Client: A tryptophan on one of the target's helices stands out at this site. The target is an anti-sigma-factor antagonist from Halorhodospira, or possibly one domain of it, and the binder is a nanobody.

Target: MTRAALENGVDGRWRVTGRLELDTVGALWPQGTALFTAEGGVCEIDLAGVERTDSAGVALLIDWTRQARAHGGRLCLCHVPQQLLAIVHASGAEGVLEIADEPA

Starting nanobody: QVQLQESGGGLVQAGGSLRLSCKASGIDVSSGFMTWYRQAPGKERELVALILSFGITATVDSVKGRFTISRDNVQNTVYLEMNNLKPEDTAVYYCNAQDRLDGAEYWGQGTQVTVSS

A model of the two together, with the target as the first chain:
């Protein structure tokens, strides 16, 4: 299992890879906060590389989404793994996250 | 300049309850990433619960349903409500704050929780 990472892809899309869980979200939180609250624009996050997640990982994505919106931007998630979608549905968070279609 | 002060620890019988407090200064708990950790004797420090900037919370599975993290933005304080305590919850509990913008971490001195059987 890899630790979590947030990287810029060659297509200008951000990527989250590895474990997105309680013990890893702390390292990612400030990175995303700095990037997704920068002035303006729509940011996309590709989640195809997320190997495992839990409710803390979903909470992080919700927090990033709200932070981006509060600063006049938007955060869109693509290639959302089925495990992550299941947690979003179970926690009632569908209406908070902007999720593009199609799992990776 | 950032300071975190934990309080509320003590000795309690199994099944009992305690409420831990973490008073912050120099950092705003409403905009930070606030976390409770614990460290039992001879073990590594482990994450227990977290609360994010919009009040979203998560807890580790071993304390889910028994522990609740919350905060009071007026008093700039984070709480850990601990119910149905078990001997394995015995540890020093630490408050951790992470700065929203630069990720700098700050730790309190810890408060001892002892659960007797």
């Amino acid at each position: 299992m890899t630790r979590a990472a947030l990287e810029n892809g060659v297509d200008g899309r951000w990527r989250v890879t590895g474990r997105l869980e309680l013990d890893t979200v702390g390292a990612l939180w400030p990175q995303g906060t700095a990037l997704f609250t920068a002035e303006g624009g729509v940011c996309e996050i590709d989640l195809a590389g997320v190997e495992r997640t839990d409710s803390a990982g979903v909470a992080l994505l919700i927090d990033w989404t709200r932070q981006a919106r509060a600063h006049g931007g938007r955060l869109c998630l693509c290639h959302v793994p089925q495990q992550l979608l299941a947690i979003v549905h179970a926690s009632g968070a569908e209406g908070v996250l902007e999720i593009a279609d199609e799992p990776a | 300049q950032v300071q975190l002060q934990e309080s509320g620890g003590g000795l309690v019988q199994a099944g009992g309850s305690l409420r831990l407090s973490c008073k912050a200064s120099g950092i705003d708990v409403s905009s930070g990433f606030m976390t409770w950790y614990r460290q039992a004797p001879g073990k590594e420090r482990e994450l227990v619960a977290l609360i994010l900037s919009f009040g979203i919370t998560a807890t580790v599975d071993s304390v889910k349903g028994r522990f609740t993290i919350s905060r009071d933005n007026v008093q700039n304080t984070v709480y850990l409500e601990m119910n149905n305590l078990k001997p394995e919850d015995t540890a020093v509990y630490y408050c951790n704050a992470q700065d929203r913008l630069d990720g700098a971490e700050y730790w309190g001195q810890g408060t001892q929780v002892t659960v007797s059987s």

Consultant: That is the target's Trp29. Numbering is sequential along each chain, without an antibody scheme. All structures and binding effects here are computed, not measured.

Client: The nanobody's Ile56, in CDR2, rests against the target's Ala59 and Ile62. What does Ile56 to Arg do to predicted affinity?

Consultant: Lowers it, and no reliable complex emerges. A charged side chain may be costly on this hydrophobic patch, at least in the starting design.

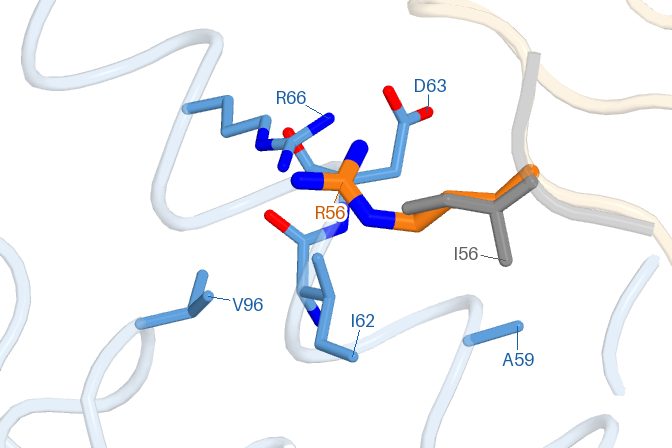
Ile56 to Arg, overlaid on the earlier pose near target Ala59, Ile62 and Asp63, with the old side chain gray, the new orange and target residues blue. The close-ups each come from a single predicted structure, whose polar contacts are dashed; some don't hold up in repeat predictions, and the text doesn't count them.

Client: Leu50 in CDR2 contacts the target's loop residue Leu22. Does Leu50 to Tyr improve predicted binding?

Consultant: No, it declines, and the docking becomes uncertain. A bulky polar ring may suit that spot less than leucine does.

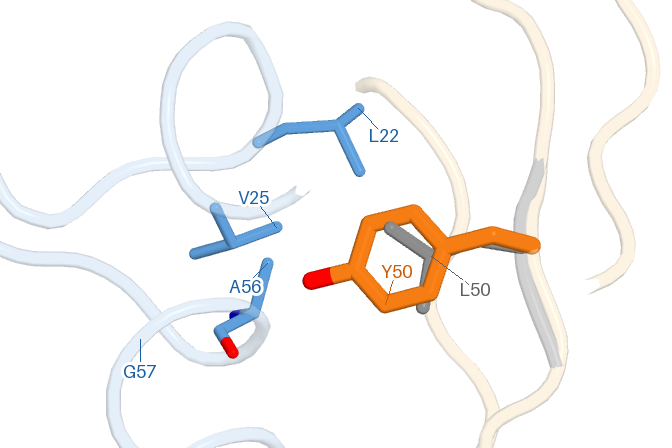
Leu50 to Tyr, overlaid on the earlier pose near target Leu22 and Val25.

Client: Ser53 in CDR2 hydrogen-bonds to the target's Asp63. Is predicted binding diminished by Ser53 to Lys?

Consultant: Yes, with no dependable binding mode. Lysine complements aspartate's charge, but is probably too long to replace a short hydroxyl contact.

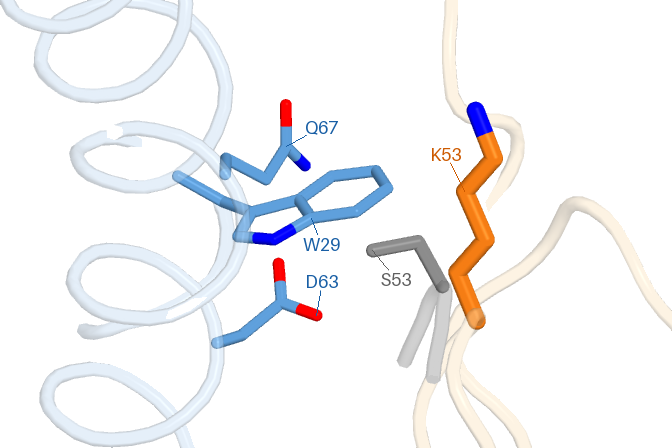
Ser53 to Lys, with target Trp29, Asp63 and Gln67.

Client: Asp99 in CDR3 only grazes the target's Trp29 and Pro30. Is the Asp99 to Asn mutant predicted to bind less well?

Consultant: Yes, less well, and its placement is unclear. Such faint contacts don't explain the loss.

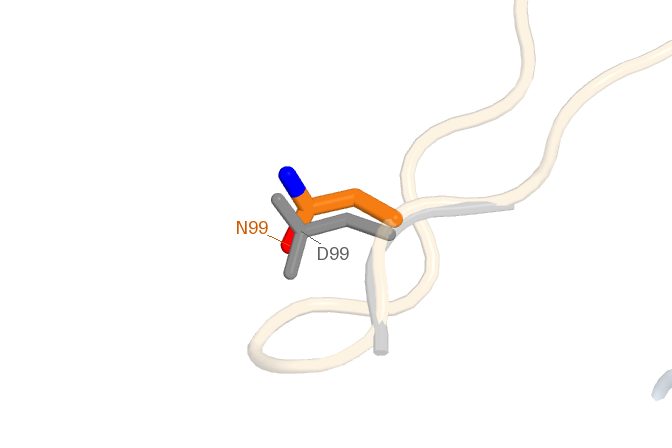
Asp99 to Asn, with no target residue close enough to draw.

Client: Phe33 in CDR1 covers the target's Val25, Gly26 and Trp29, Phe54 in CDR2 leans on its Arg66, and Ser53 bonds to its Asp63. With Phe33 to Tyr, Ser53 to Gln and Phe54 to His, is modelled binding tighter or looser?

Consultant: Looser, without a trustworthy complex. Both rings become more polar and the serine is lost, so the blame can't be assigned.

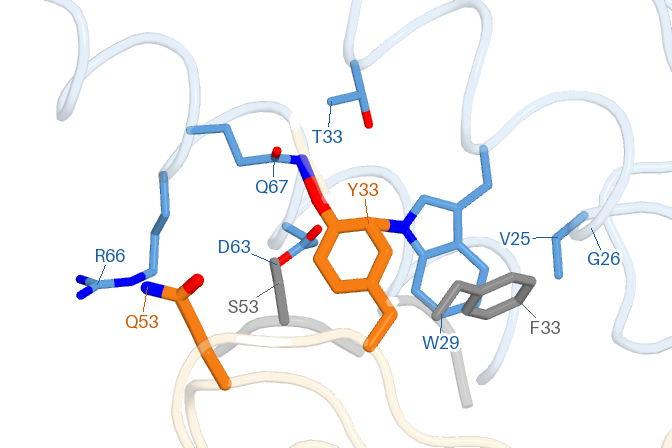
Phe33 to Tyr and Ser53 to Gln, with target Val25, Gly26, Trp29 and Asp63.

Client: Ala58 in CDR2 sits against the target's Ala56. What does Ala58 to Val do to predicted affinity?

Consultant: Lowers it, leaving the arrangement unresolved. Two alanines meet closely, perhaps with no room for branching.

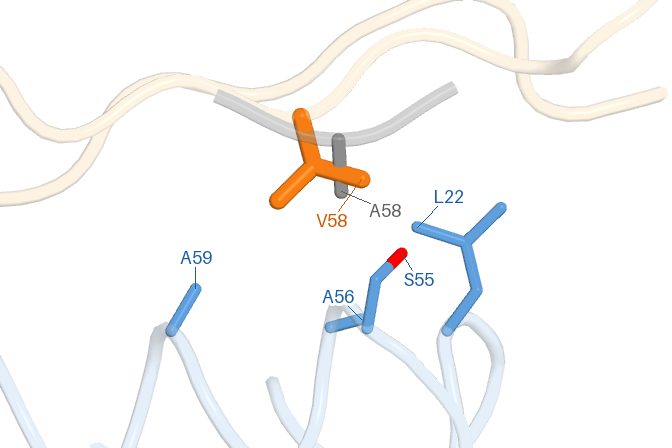
Ala58 to Val, with target Leu22, Ala56 and Ala59.

Client: Leu52 in CDR2 contacts the target's Ala59 and Asp63, while Leu101 in CDR3 brushes its Ala34. Do Leu52 to Trp and Leu101 to Arg, with Ser53 to Asn at the Asp63 bond, improve predicted binding?

Consultant: No, it declines, and no convincing fit appears. Tryptophan might crowd the helix, but either other change could be responsible.

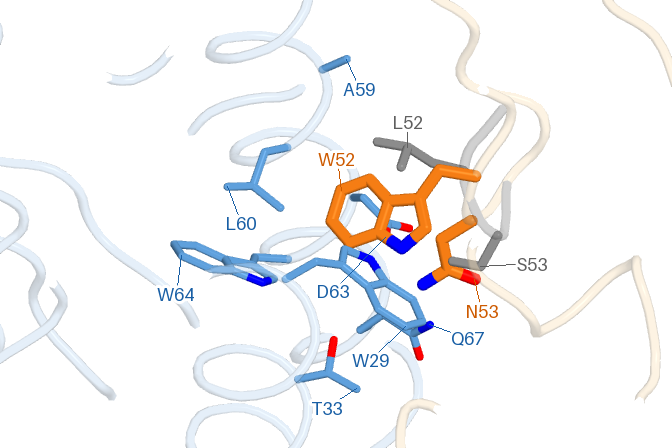
Leu52 to Trp and Ser53 to Asn, overlaid on the earlier pose near target Ala59, Leu60 and Asp63.

Client: Is predicted binding diminished when Ser53 to Gln alone alters the partner of the target's Asp63?

Consultant: Yes, and the docking is again doubtful. Glutamine can donate a hydrogen bond, so length is the likelier problem.

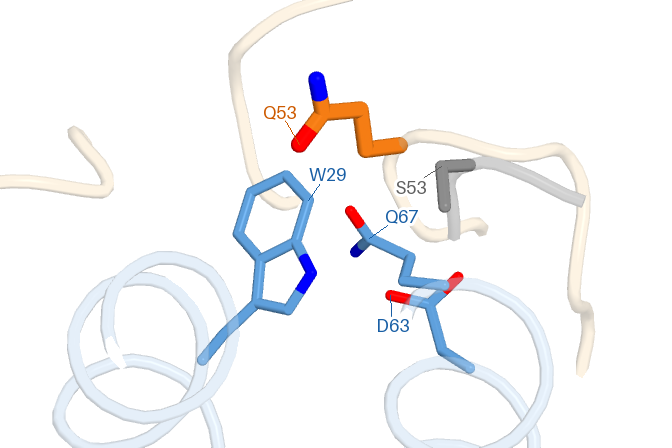
Ser53 to Gln, with target Trp29, Asp63 and Gln67.

Client: Take the residues facing the target's Trp29, Asp63 and Arg66 again. Is a mutant with Phe33 to Arg, Ser53 to Pro and Phe54 to Tyr predicted to bind less well?

Consultant: Yes, with no settled orientation. Proline cannot donate a hydrogen bond and arginine brings charge to a hydrophobic surface, but the effects aren't separable.

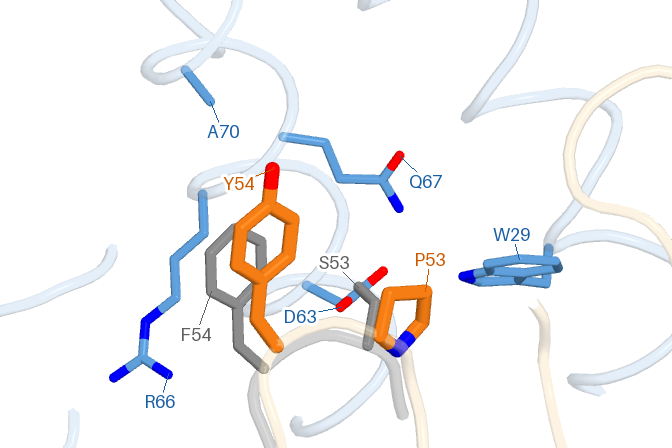
Phe54 to Tyr and Ser53 to Pro, with target Asp63, Arg66 and Gln67.

Client: Gly32 in CDR1 skims the target's Trp29, and Gly103 in CDR3 its Pro30. With Gly32 to Ser, Gly103 to Lys and, opposite Asp63, Ser53 to Thr, is modelled binding tighter or looser?

Consultant: Looser, and the complex is poorly defined. Threonine keeps a hydroxyl, but its extra methyl or either lost glycine could be the trouble.

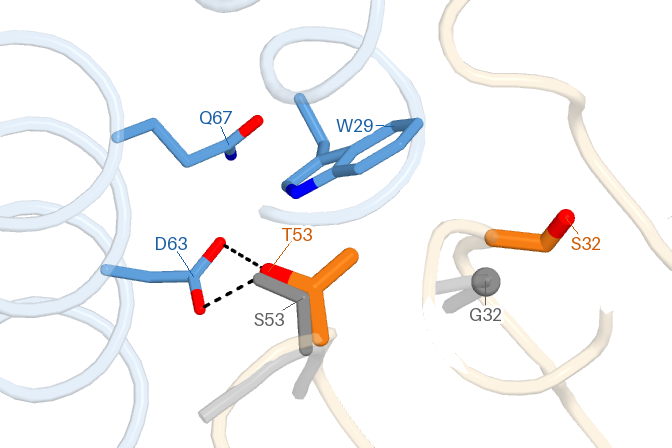
Ser53 to Thr and Gly32 to Ser, with target Trp29, Asp63 and Gln67.

Client: Leu52 and Ile56 flank the target's Ala59, and Gly103 just reaches its Pro30. What do Leu52 to Met, Ile56 to Arg and Gly103 to Leu do to predicted affinity?

Consultant: Raise it greatly, making this the best design so far. Met52 keeps the target's Ala59 and Asp63 and adds Val25 and Leu60. Leu103 lies on Pro30 and Ala34, and Arg56 retains isoleucine's partners. The backbone at nanobody Ser53 and Phe54 now hydrogen-bonds to Asp63. Since Arg56 alone is unfavorable, the added hydrophobic contact plausibly drives the gain, though neither Met52 nor Leu103 is isolated.

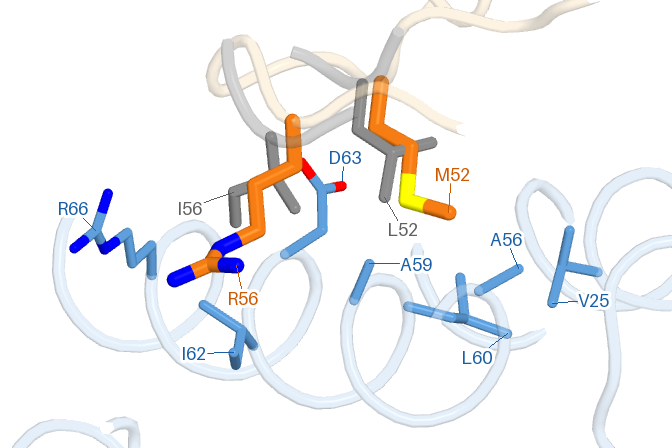
Leu52 to Met and Ile56 to Arg, with target Val25, Ala59, Leu60, Ile62 and Asp63.

Client: In that design, Phe33 covers the target's Val25, Gly26 and Trp29, Arg56 its Ala59 and Ile62, and Leu103 its Pro30 and Ala34. Do Phe33 to Leu, Arg56 to Ile and Leu103 to Glu improve predicted binding?

Consultant: No, it is about on a par, so they aren't kept. Leu33 loses Val25, Glu103 makes no lasting contact, and the nanobody's Gln98 leaves Trp29. However, Ile56 adds Asp63 and Met52 reaches Trp29, so gains may offset losses.

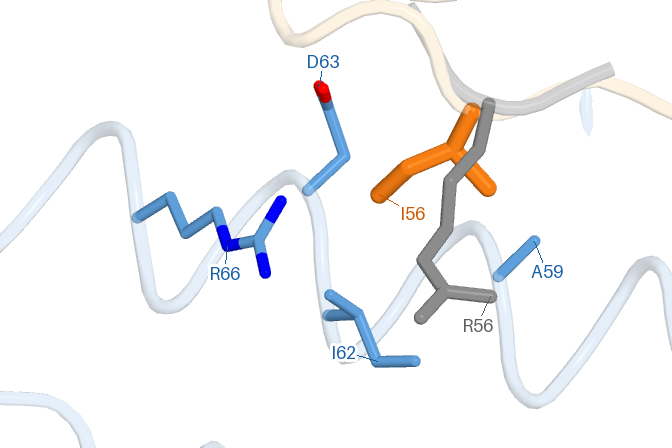
Arg56 to Ile, with target Ala59, Ile62, Asp63 and Arg66.

Client: The nanobody's Thr59, in CDR2, has only marginal contact with the target's Leu22. Is predicted binding diminished by Thr59 to Tyr?

Consultant: No, it is enhanced, and Tyr59 joins the best design so far. Its contact with Leu22 is just as marginal, so the interface offers no explanation.

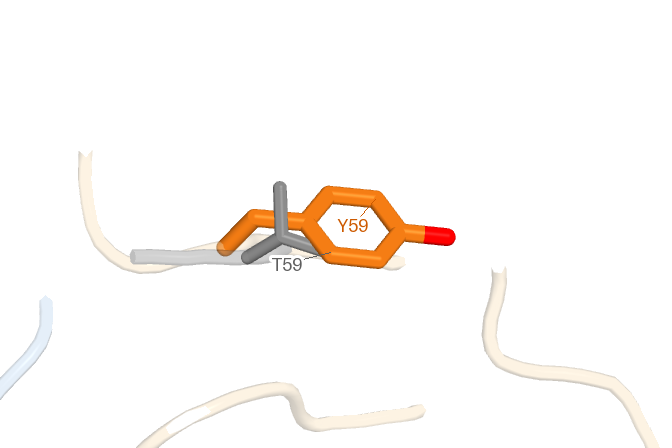
Thr59 to Tyr, with no target residue close enough to draw.

Client: Phe33 still spans the target's Val25, Gly26 and Trp29. With only Phe33 to Leu, is the mutant predicted to bind less well than the best design so far?

Consultant: Yes, far less well, with no credible docking. The broad ring probably covers this patch better. Leucine was tolerated earlier alongside other changes, so context seems to matter.

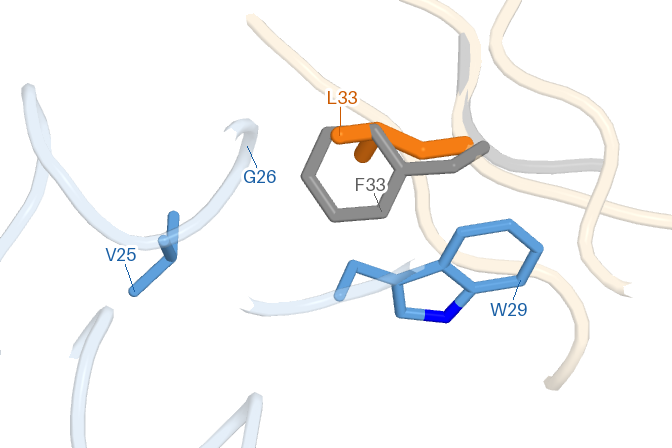
Phe33 to Leu, overlaid on the earlier pose near target Val25, Gly26 and Trp29.

Client: Gln98 in CDR3 hydrogen-bonds to the backbone of the target's Gly26 and contacts Trp29 and Pro30. With Gln98 to Ile, is modelled binding tighter or looser?

Consultant: Tighter, so this becomes the best design so far. Ile98 gives up the hydrogen bond but stays against Trp29 and Pro30, whose rings apparently favor a nonpolar neighbor.

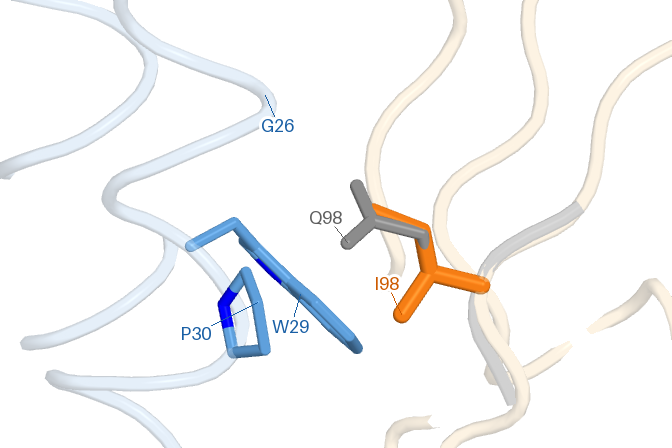
Gln98 to Ile, with target Gly26, Trp29 and Pro30.

Client: Leu103 now contacts the target's Trp29, Pro30, Thr33 and Ala34, with Gly32 near Trp29 and Phe33 on its usual patch. What do Gly32 to Ala, Phe33 to Met and Leu103 to Glu do to predicted affinity?

Consultant: Lower it sharply. Ala32 still only skims Trp29, Met33 misses Val25, and Glu103 keeps just Pro30. The nanobody's Arg100 also loses its bond to the target's His71. Reduced hydrophobic coverage is a likely cause, despite new contacts from Phe54 and Ile98.

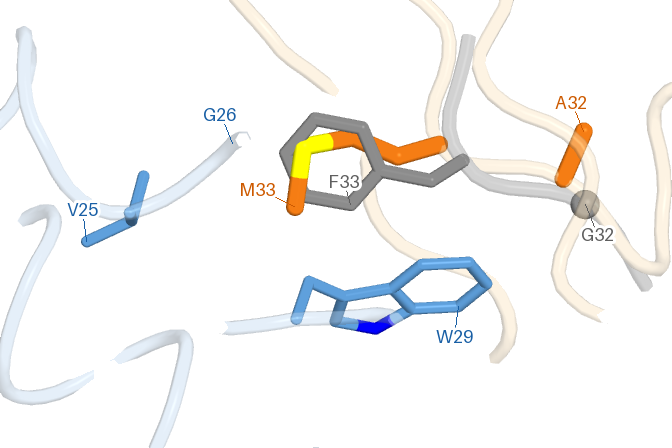
Phe33 to Met and Gly32 to Ala, with target Val25, Gly26 and Trp29.

Client: Arg100 in CDR3 lies along the target's Trp29 and Thr33 and hydrogen-bonds to its Gln67 and His71. Leu50 meets its Leu22, and Phe33 its Val25, Gly26 and Trp29. Do Phe33 to Met, Leu50 to Tyr and Arg100 to Ser improve predicted binding?

Consultant: No, it declines steeply. Tyr50 bonds to Leu22's backbone and reaches Val25, but both methionines, Met33 and Met52, lose Val25, with Met52 gaining Trp29. Ser100 merely grazes Trp29. Losing arginine's reach probably hurts, though no change is isolated here.

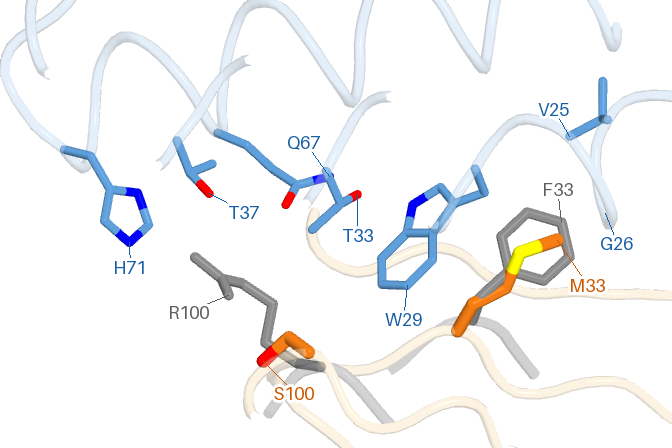
Phe33 to Met and Arg100 to Ser, with target Val25, Trp29, Gln67 and His71.

Client: Which design is best overall?

Consultant: The one carrying Leu52 to Met, Ile56 to Arg, Thr59 to Tyr, Gln98 to Ile and Gly103 to Leu. Its interface is confidently modelled, and it is predicted to bind far better than the start.

Final nanobody: QVQLQESGGGLVQAGGSLRLSCKASGIDVSSGFMTWYRQAPGKERELVALIMSFGRTAYVDSVKGRFTISRDNVQNTVYLEMNNLKPEDTAVYYCNAIDRLDLAEYWGQGTQVTVSS

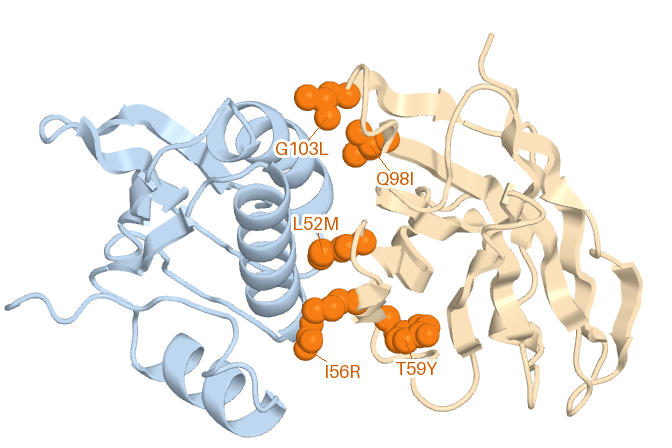
The final complex, with the target pale blue, the nanobody pale orange and changed side chains as orange spheres.

Client: What does this target want from a binder?

Consultant: The predictions favor hydrophobic cover around the target's Trp29 and Pro30, from the nanobody's aromatic Phe33 and aliphatic Ile98 and Leu103. Flexible Met52 reaches the target's Val25 and Leu60, while Leu47 and Leu50 meet its Leu22. The polar anchors are small Ser53 and nearby backbone at the target's Asp63, and long Arg100 at its Gln67 and His71. Phe54 rests on its Arg66. Position 56 can hold arginine or isoleucine depending on context, and Tyr59 helps for unclear reasons.

The predictions disfavor longer side chains at nanobody position 53, extra bulk at 50 or 58, Asn at 99 and, usually, replacing Phe33. Evidence against charge at 103 or shortening Arg100 is weaker, since it comes only from combined changes.